Engineer: This site on a response regulator receiver protein from Desulfovibrionaceae offers a helix face and loops, mixing hydrophobic patches with charges and exposed backbone. A binder must cover the greasy parts without stranding the polar groups.

The target sequence is: MHILTVTSRPAAFTEFLAALAEDGVETALAQTAGAALDRVKNEPPTLVLVDQGLADAEAFGLVARLMRTNAAVHTAVVSDLSPEDFHEAGEGLGILAAIPPHPSATDARALLGTLRLLGC

The starting minibinder, 69 residues long, is: SRAIRKNLKRFILKFVAKEKGKEMSEKELRRALKEKWRELDKMSEEELRAELMAAAKDGDYEVYRPFLQ

Structure prediction before any mutation:
């Protein structure tokens, strides 16, 4: 299982990524949308986690581009929106999960649980 | 169930984005996916399974196999 995290603030993900690695997940980072798209084309991950605040793309716009690039890749989005607002903003994008802005080890294990239910 | 229907819709949208989105701008793609989601939201689980089977005919079944059995 391979998870790509796309964020300009990697320090916020230290605990989250450590928990993924403890469960044997291969993790990688990209700091821009352009780098993430190149990575997906060359070495498609199981899931791309898209953070807010990227210099070269709006998060939900990047999700749409990822769907077009590879239909097998899942997505999650870092957000502090209410469930209703998140649903509206992400409508039609097939986003697997919303992840809080300072995600914990518990958040990482919940995401893995969801992926494993999908057969990953 | 509700969770199964949500996952079926998600997988269908991923194929729509891959197959139909290649010639669209990002704005056009997001609008098309939103319209498709609303269409799928009106379908029963049985209708969604048929839609996924049709959409995945030439696609990668491994991602969707748990929902096709």
């Amino acid at each position: 299982m391979h998870i790509l995290t796309v964020t300009s603030r990697p320090a916020a993900f230290t605990e989250f990524l450590a928990a993924l690695a403890e469960d044997g997940v291969e993790t990688a980072l990209a700091q821009t949308a352009g780098a993430a798209l190149d990575r997906v084309k060359n070495e498609p991950p199981t899931l791309v986690l898209v953070d807010q605040g990227l210099a070269d793309a709006e998060a939900f716009g990047l999700v749409a581009r990822l769907m077009r690039t590879n239909a097998a890749v899942h997505t999650a989005v870092v957000s502090d929106l209410s469930p209703e607002d998140f649903h509206e903003a992400g409508e039609g994008l097939g986003i697997l999960a919303a992840i809080p802005p300072h995600p914990s080890a518990t958040d990482a294990r919940a995401l893995l649980g969801t992926l494993r239910l999908l057969g990953c | 169930s509700r969770a199964i229907r949500k996952n079926l819709k998600r997988f269908i949208l991923k194929f729509v984005a891959k197959e139909k989105g290649k010639e669209m701008s990002e704005k056009e793609l997001r609008r098309a996916l939103k319209e498709k989601w609303r269409e799928l939201d009106k379908m029963s689980e049985e209708e969604l399974r048929a839609e996924l089977m049709a959409a995945a005919k030439d696609g990668d079944y491994e991602v969707y196999r748990p929902f096709l059995q």

Analyst: Every structure and binding outcome here is computed, not measured. Each design edits the parent, meaning the best binder so far, and residues are the binder's unless assigned to the target.

Engineer: In brief, what's the effect of L13→Y with E26→K on binding?

Analyst: Strongly negative, by prediction. In the parent, L13 on helix 1 rests against target G92, and E26 on helix 2 against target G61 and R65. The variant has no reliable placement. Tyrosine may crowd the glycine, or lysine may repel the arginine, but neither edit is isolated.

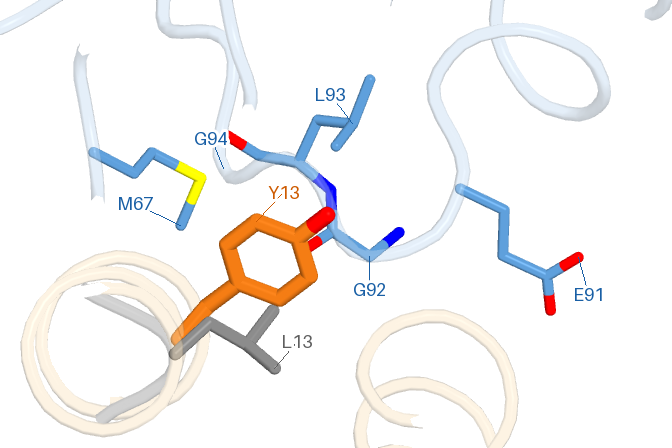
L13→Y overlaid on the parent's pose, with the old side chain gray, the new one orange, and target residues including M67 and G92 blue. Here and below, any dashes link polar atoms that lie close in one sampled model; the text counts only contacts that most of the models share.

Engineer: Would you expect K18→N with V63→P to help engagement?

Analyst: Yes, it is predicted to help, and this becomes the parent. N18 on helix 1 keeps lysine's contact with target A71 and adds a hydrogen bond to the backbone of target R68. Position 63 on helix 4 loses contact with target A72, while R10 gains a hydrogen bond to target H74. The new bonds may explain the gain, though the edits can't be separated.

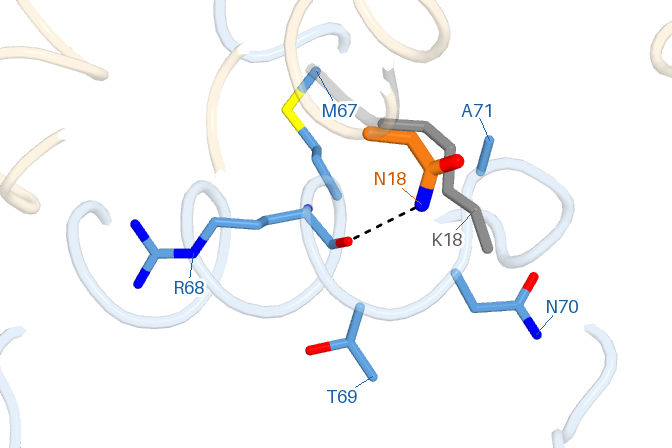
K18→N beside target R68 and A71.

Engineer: Predict the outcome of N18→R on complex formation.

Analyst: It is predicted to be disfavoured, so N18 stays. Arginine loses the backbone bond and only grazes target M67 and A71. R10's bond to target H74 and K14's contact with target M67 also go. A short amide probably fits this backbone better than a long cation.

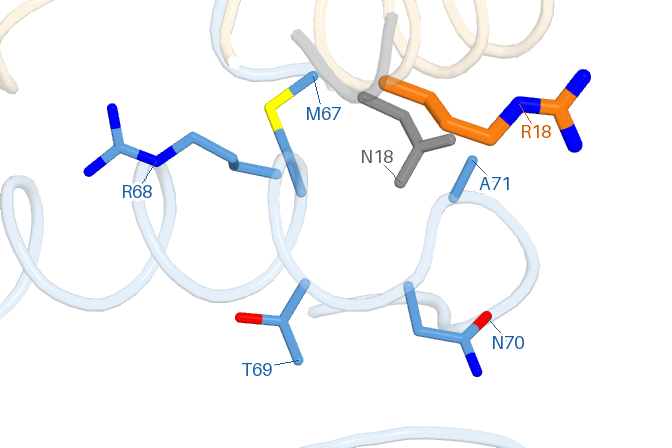
N18→R beside target M67, R68 and A71.

Engineer: What is the expected effect of A17→G?

Analyst: Essentially none is expected, and the parent stands. Without its methyl group, this helix 1 position merely brushes target M67. N18 gains a bond to that residue's backbone, perhaps offsetting losses that include K14's bond to target H74.

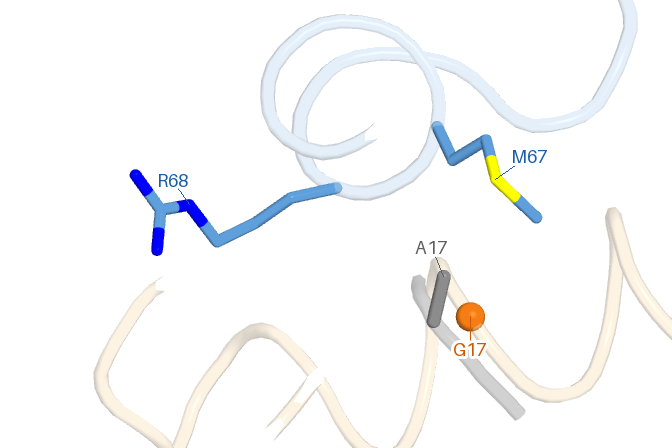
A17→G beside target M67 and R68.

Engineer: Does S25→H with K34→R raise, lower or preserve binding?

Analyst: It preserves predicted binding, and neither edit is kept. Loop position 25 gives up a faint contact with target R68. On helix 2, R34 adds a salt bridge to lysine's packing against target E91, but contacts slip elsewhere, including E26 against target R65.

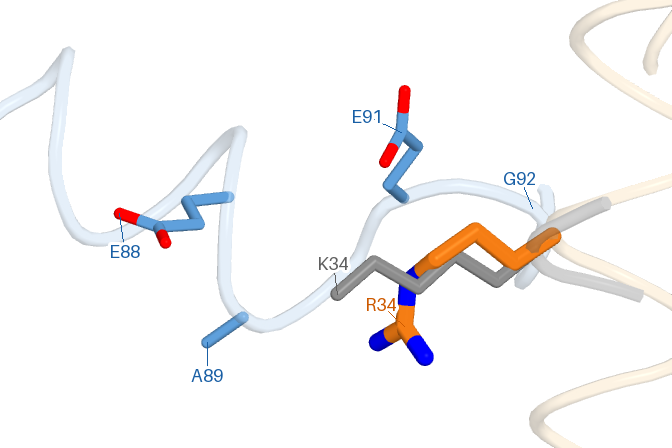
K34→R beside target E88 and E91.

Engineer: What's the effect of Y64→K?

Analyst: Neutral, as modelled, so Y64 stays. Helix 4 loses tyrosine's hydrogen bond to the backbone of target A71, and lysine finds no lasting partner. R10 and F11 also let go of target H74, so these contacts appear dispensable here.

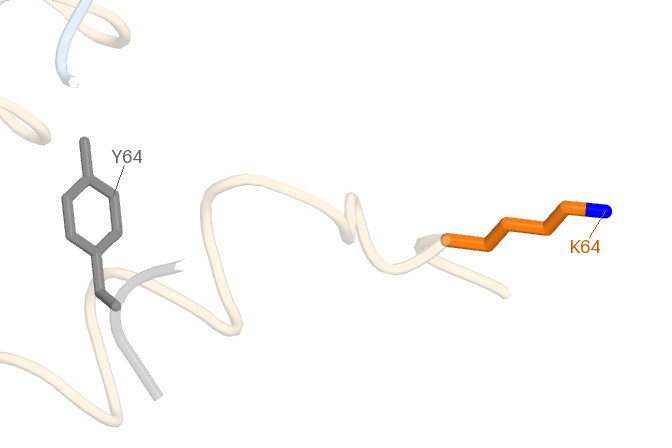
Y64→K, with the parent overlaid on the new pose and no target residue near enough to draw.

Engineer: Should L29→R with Y64→I help the binder engage?

Analyst: No, it is predicted to hinder engagement severely. The parent's L29, on helix 2, lies against target A64 and R68, and Y64 bonds to target A71. The variant yields no trustworthy complex. Since position 64 tolerates lysine, I suspect the new arginine beside target R68, though isoleucine could contribute.

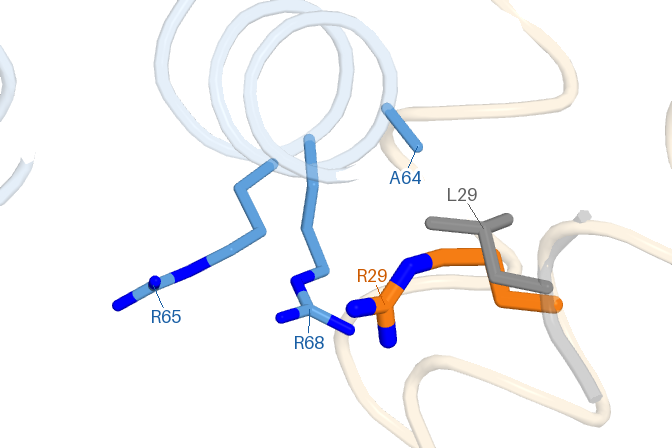
L29→R overlaid on the parent's pose, beside target A64, R65 and R68.

Engineer: What do you predict for complex formation with P66→R?

Analyst: It is predicted to be favoured, giving a new parent. Proline makes no stable target contact, whereas arginine reaches from helix 4 to target L118 and G119. R10 trades its bond with target H74 for one to the backbone of target G94. The added reach may help, as may removing a proline from a helix.

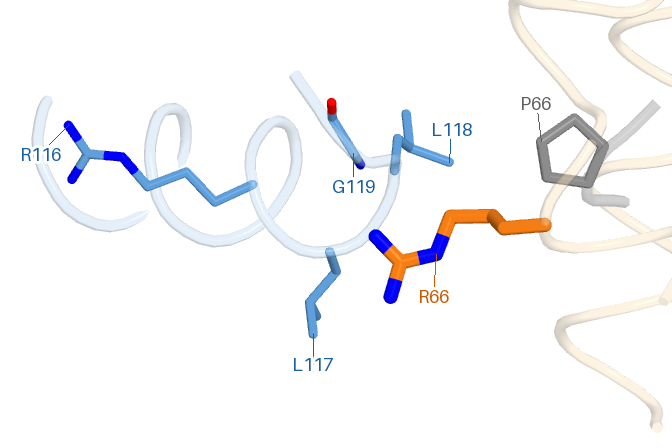
P66→R beside target L118 and G119.

Engineer: Briefly, what should W37→K do to binding?

Analyst: It is expected to enhance binding, and it carries forward. Tryptophan on helix 2 lies against target E91 and G92, while lysine keeps only the glycine contact. R10 also loses its bond to target G94. These losses don't explain the gain, though the large indole may fit awkwardly.

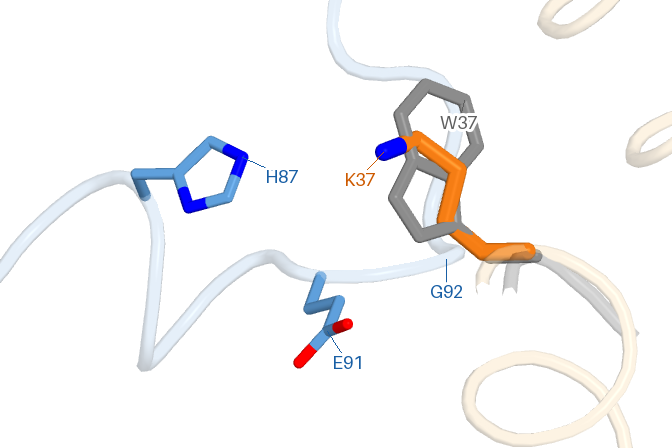
W37→K beside target H87, E91 and G92.

Engineer: Indicate whether N18→K with F67→I raises, lowers or preserves binding.

Analyst: It lowers predicted binding, so both edits are dropped. Lysine still meets target A71 but lacks the bond to target R68's backbone, and position 67 on helix 4 loses a light touch on target L118. This echoes N18→R, although isoleucine may share the blame.

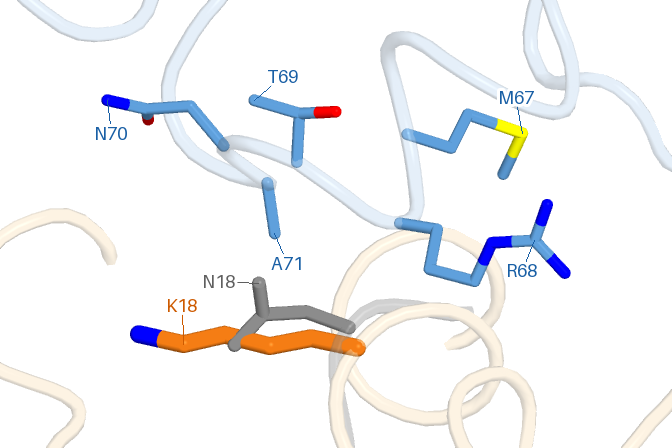
N18→K beside target R68 and A71.

Engineer: What's the effect of R10→M?

Analyst: Neutral, by prediction, and R10 remains. Methionine on helix 1 keeps the packing against target G94 and L96 and adds target L118. A long side chain seems sufficient here, charged or not.

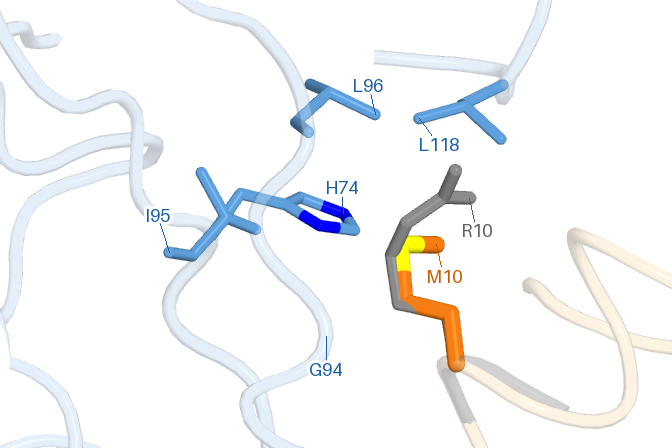
R10→M beside target G94, L96 and L118.

Engineer: Would you expect K34→H to aid engagement?

Analyst: No, modelled engagement seems unaffected, so K34 stays. Histidine still leans on target E91 but loses the salt bridge that lysine makes to target E88 in this parent. K37 replaces R38 in pairing with target E91, suggesting that these charges can trade roles.

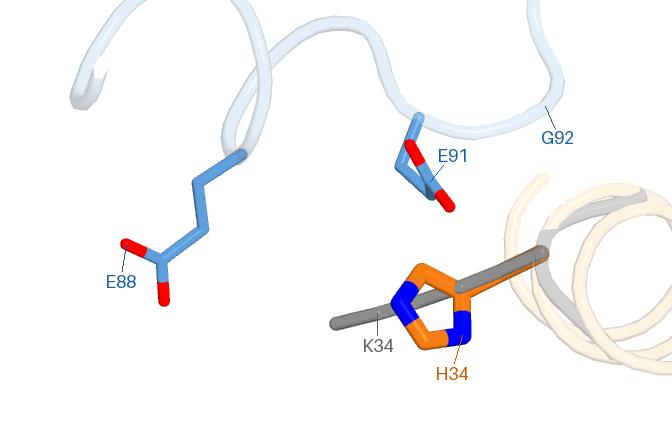
K34→H beside target E88 and E91.

Engineer: Predict how R38→E affects complex formation.

Analyst: It is predicted to leave it about the same, and the parent holds. A salt bridge from helix 2 to target E91 gives way to two neighbouring negative charges. That ordinarily costs something, so water may be screening this spot.

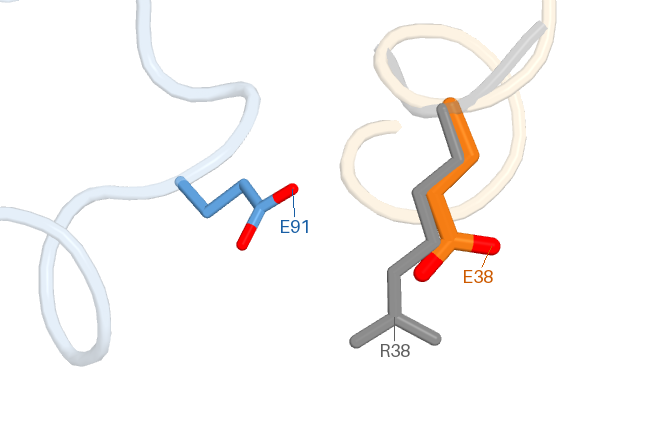
R38→E beside target E91.

Engineer: I need a short answer on K14→V. What is expected?

Analyst: It is expected to diminish binding greatly. From helix 1, K14 hydrogen-bonds to the backbone of target A71 and V73, and to target H74. Valine touches target M67 and A71 but cannot make those bonds, and a new one from R10 to target H74 doesn't rescue it. Lysine's ammonium group probably anchors the target loop by satisfying its carbonyls.

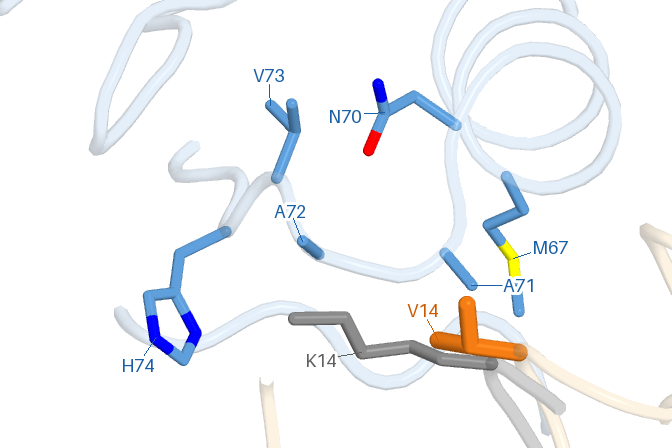
K14→V beside target M67, A71, V73 and H74.

Engineer: Is binding raised, lowered or preserved by N7→Y with K34→L?

Analyst: Lowered, in the prediction. Tyrosine on helix 1 firms up a marginal contact with target L118, while leucine stays against target E91 but loses the bridge to target E88. Histidine loses that bridge harmlessly, so the contacts leave this decline unexplained.

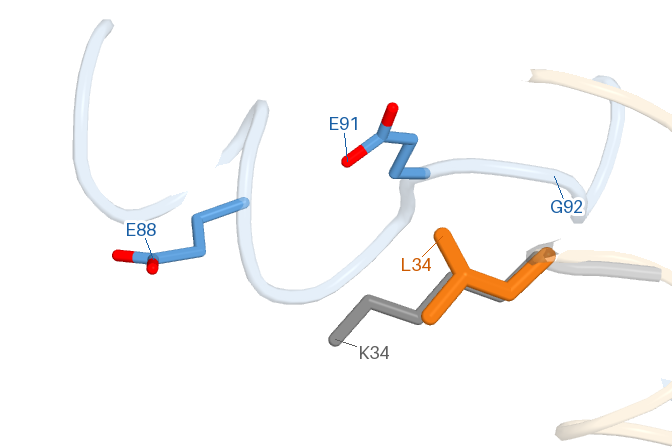
K34→L beside target E88 and E91.

Engineer: How does K37→Y affect binding?

Analyst: Neutral, as computed, so K37 stays. Tyrosine keeps the contact with target G92 and adds target H87 and E91, without benefit. Lysine's advantage over tryptophan therefore seems not to require a charge.

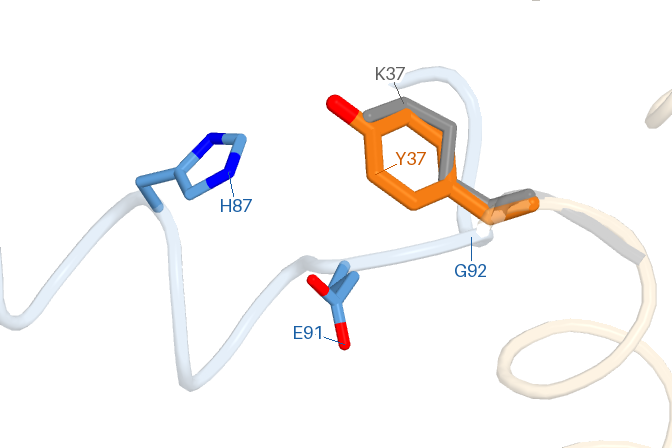
K37→Y beside target H87, E91 and G92.

Engineer: Would G21→D help the binder engage?

Analyst: No, predicted engagement hardly changes, and the edit is left out. Glycine and aspartate alike only skim target R68 from helix 1, with no salt bridge forming. K14 picks up a contact with target A72, to no evident effect.

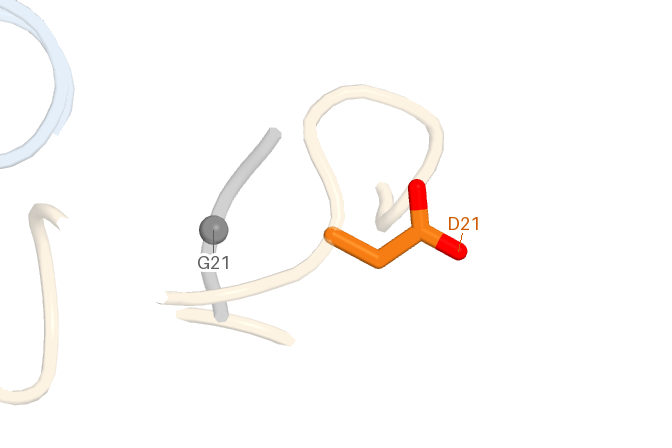
G21→D, with the parent overlaid on the new pose and no target residue near enough to draw.

Engineer: What is predicted for complex formation with F15→L and E35→A?

Analyst: It is predicted to be favoured, and both edits join the parent. Position 15 on helix 1 grazes target A71 either way, position 35 on helix 2 has no persistent target partner, and Y64 loses its bond to target A71. The contacts don't account for the improvement, and neither edit can be credited alone.

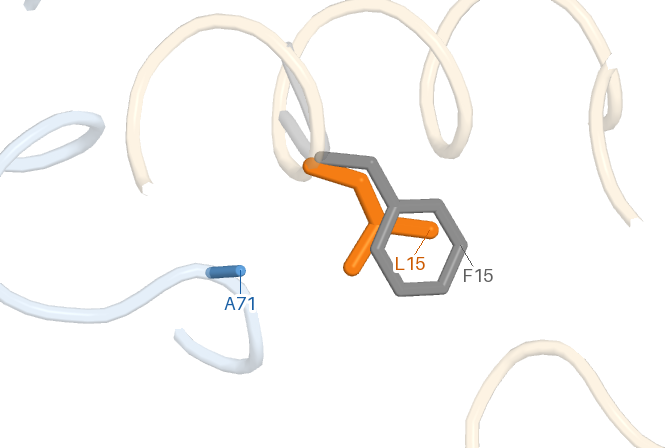
F15→L beside target A71.

Engineer: What is the expected effect of K14→E with F67→P?

Analyst: They are expected to diminish binding sharply, and no dependable bound arrangement emerges. Glutamate cannot donate lysine's hydrogen bonds to the backbone of target A71 and V73. Proline removes the ring resting on target L118 and may distort helix 4. K14→V suggests that losing lysine could suffice, but both edits may hurt.

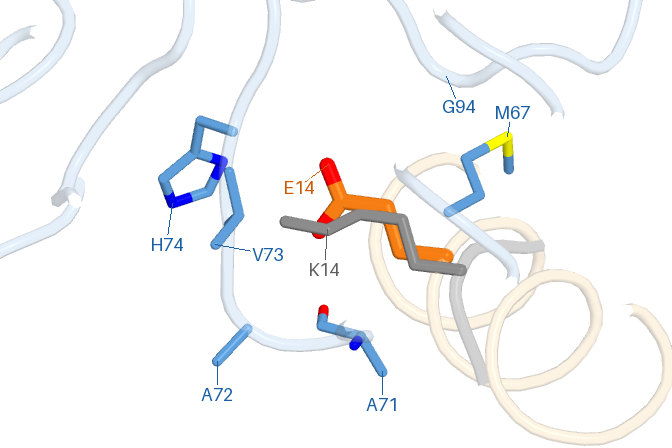
K14→E overlaid on the parent's pose, beside target A71, V73 and H74.

Engineer: Which design is best overall?

Analyst: The one carrying F15→L, K18→N, E35→A, W37→K, V63→P and P66→R. It is predicted to bind far better than the start, with a confidently modelled interface.

Its sequence is: SRAIRKNLKRFILKLVANEKGKEMSEKELRRALKAKKRELDKMSEEELRAELMAAAKDGDYEPYRRFLQ

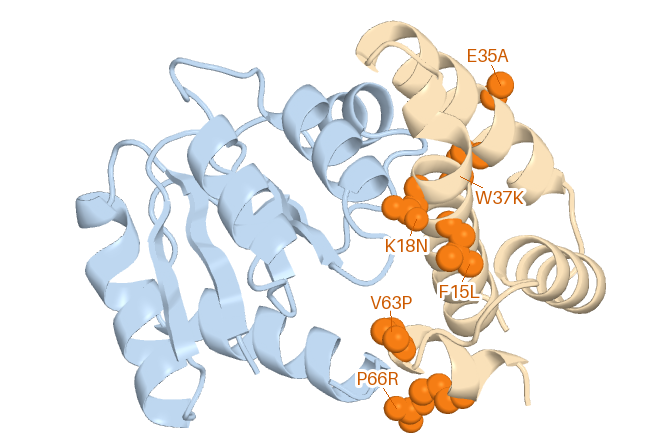
The final complex, with the target pale blue, the binder pale orange, and side chains that differ from the start as orange spheres.

Engineer: What does this target want from a binder?

Analyst: The predictions favour hydrogen bond donors aimed at its backbone: above all lysine at 14 for target A71 and V73, then asparagine at 18 for target R68. They also favour arginine over proline at 66, reaching target L118 and G119, and lysine or tyrosine over tryptophan at 37.

Around these, L13, L29 and L33 supply nonpolar packing across target G92, A64 and M67, though none is edited alone. Individual salt bridges to target E88 and E91 seem to matter little, and extra contact is no guarantee of improvement. Avoid losing the donor at 14 or placing long cations at 18. On the weaker evidence of paired edits, be wary of bulk at 13, positive charge at 26 or 29 near the target's arginines, and proline at 67.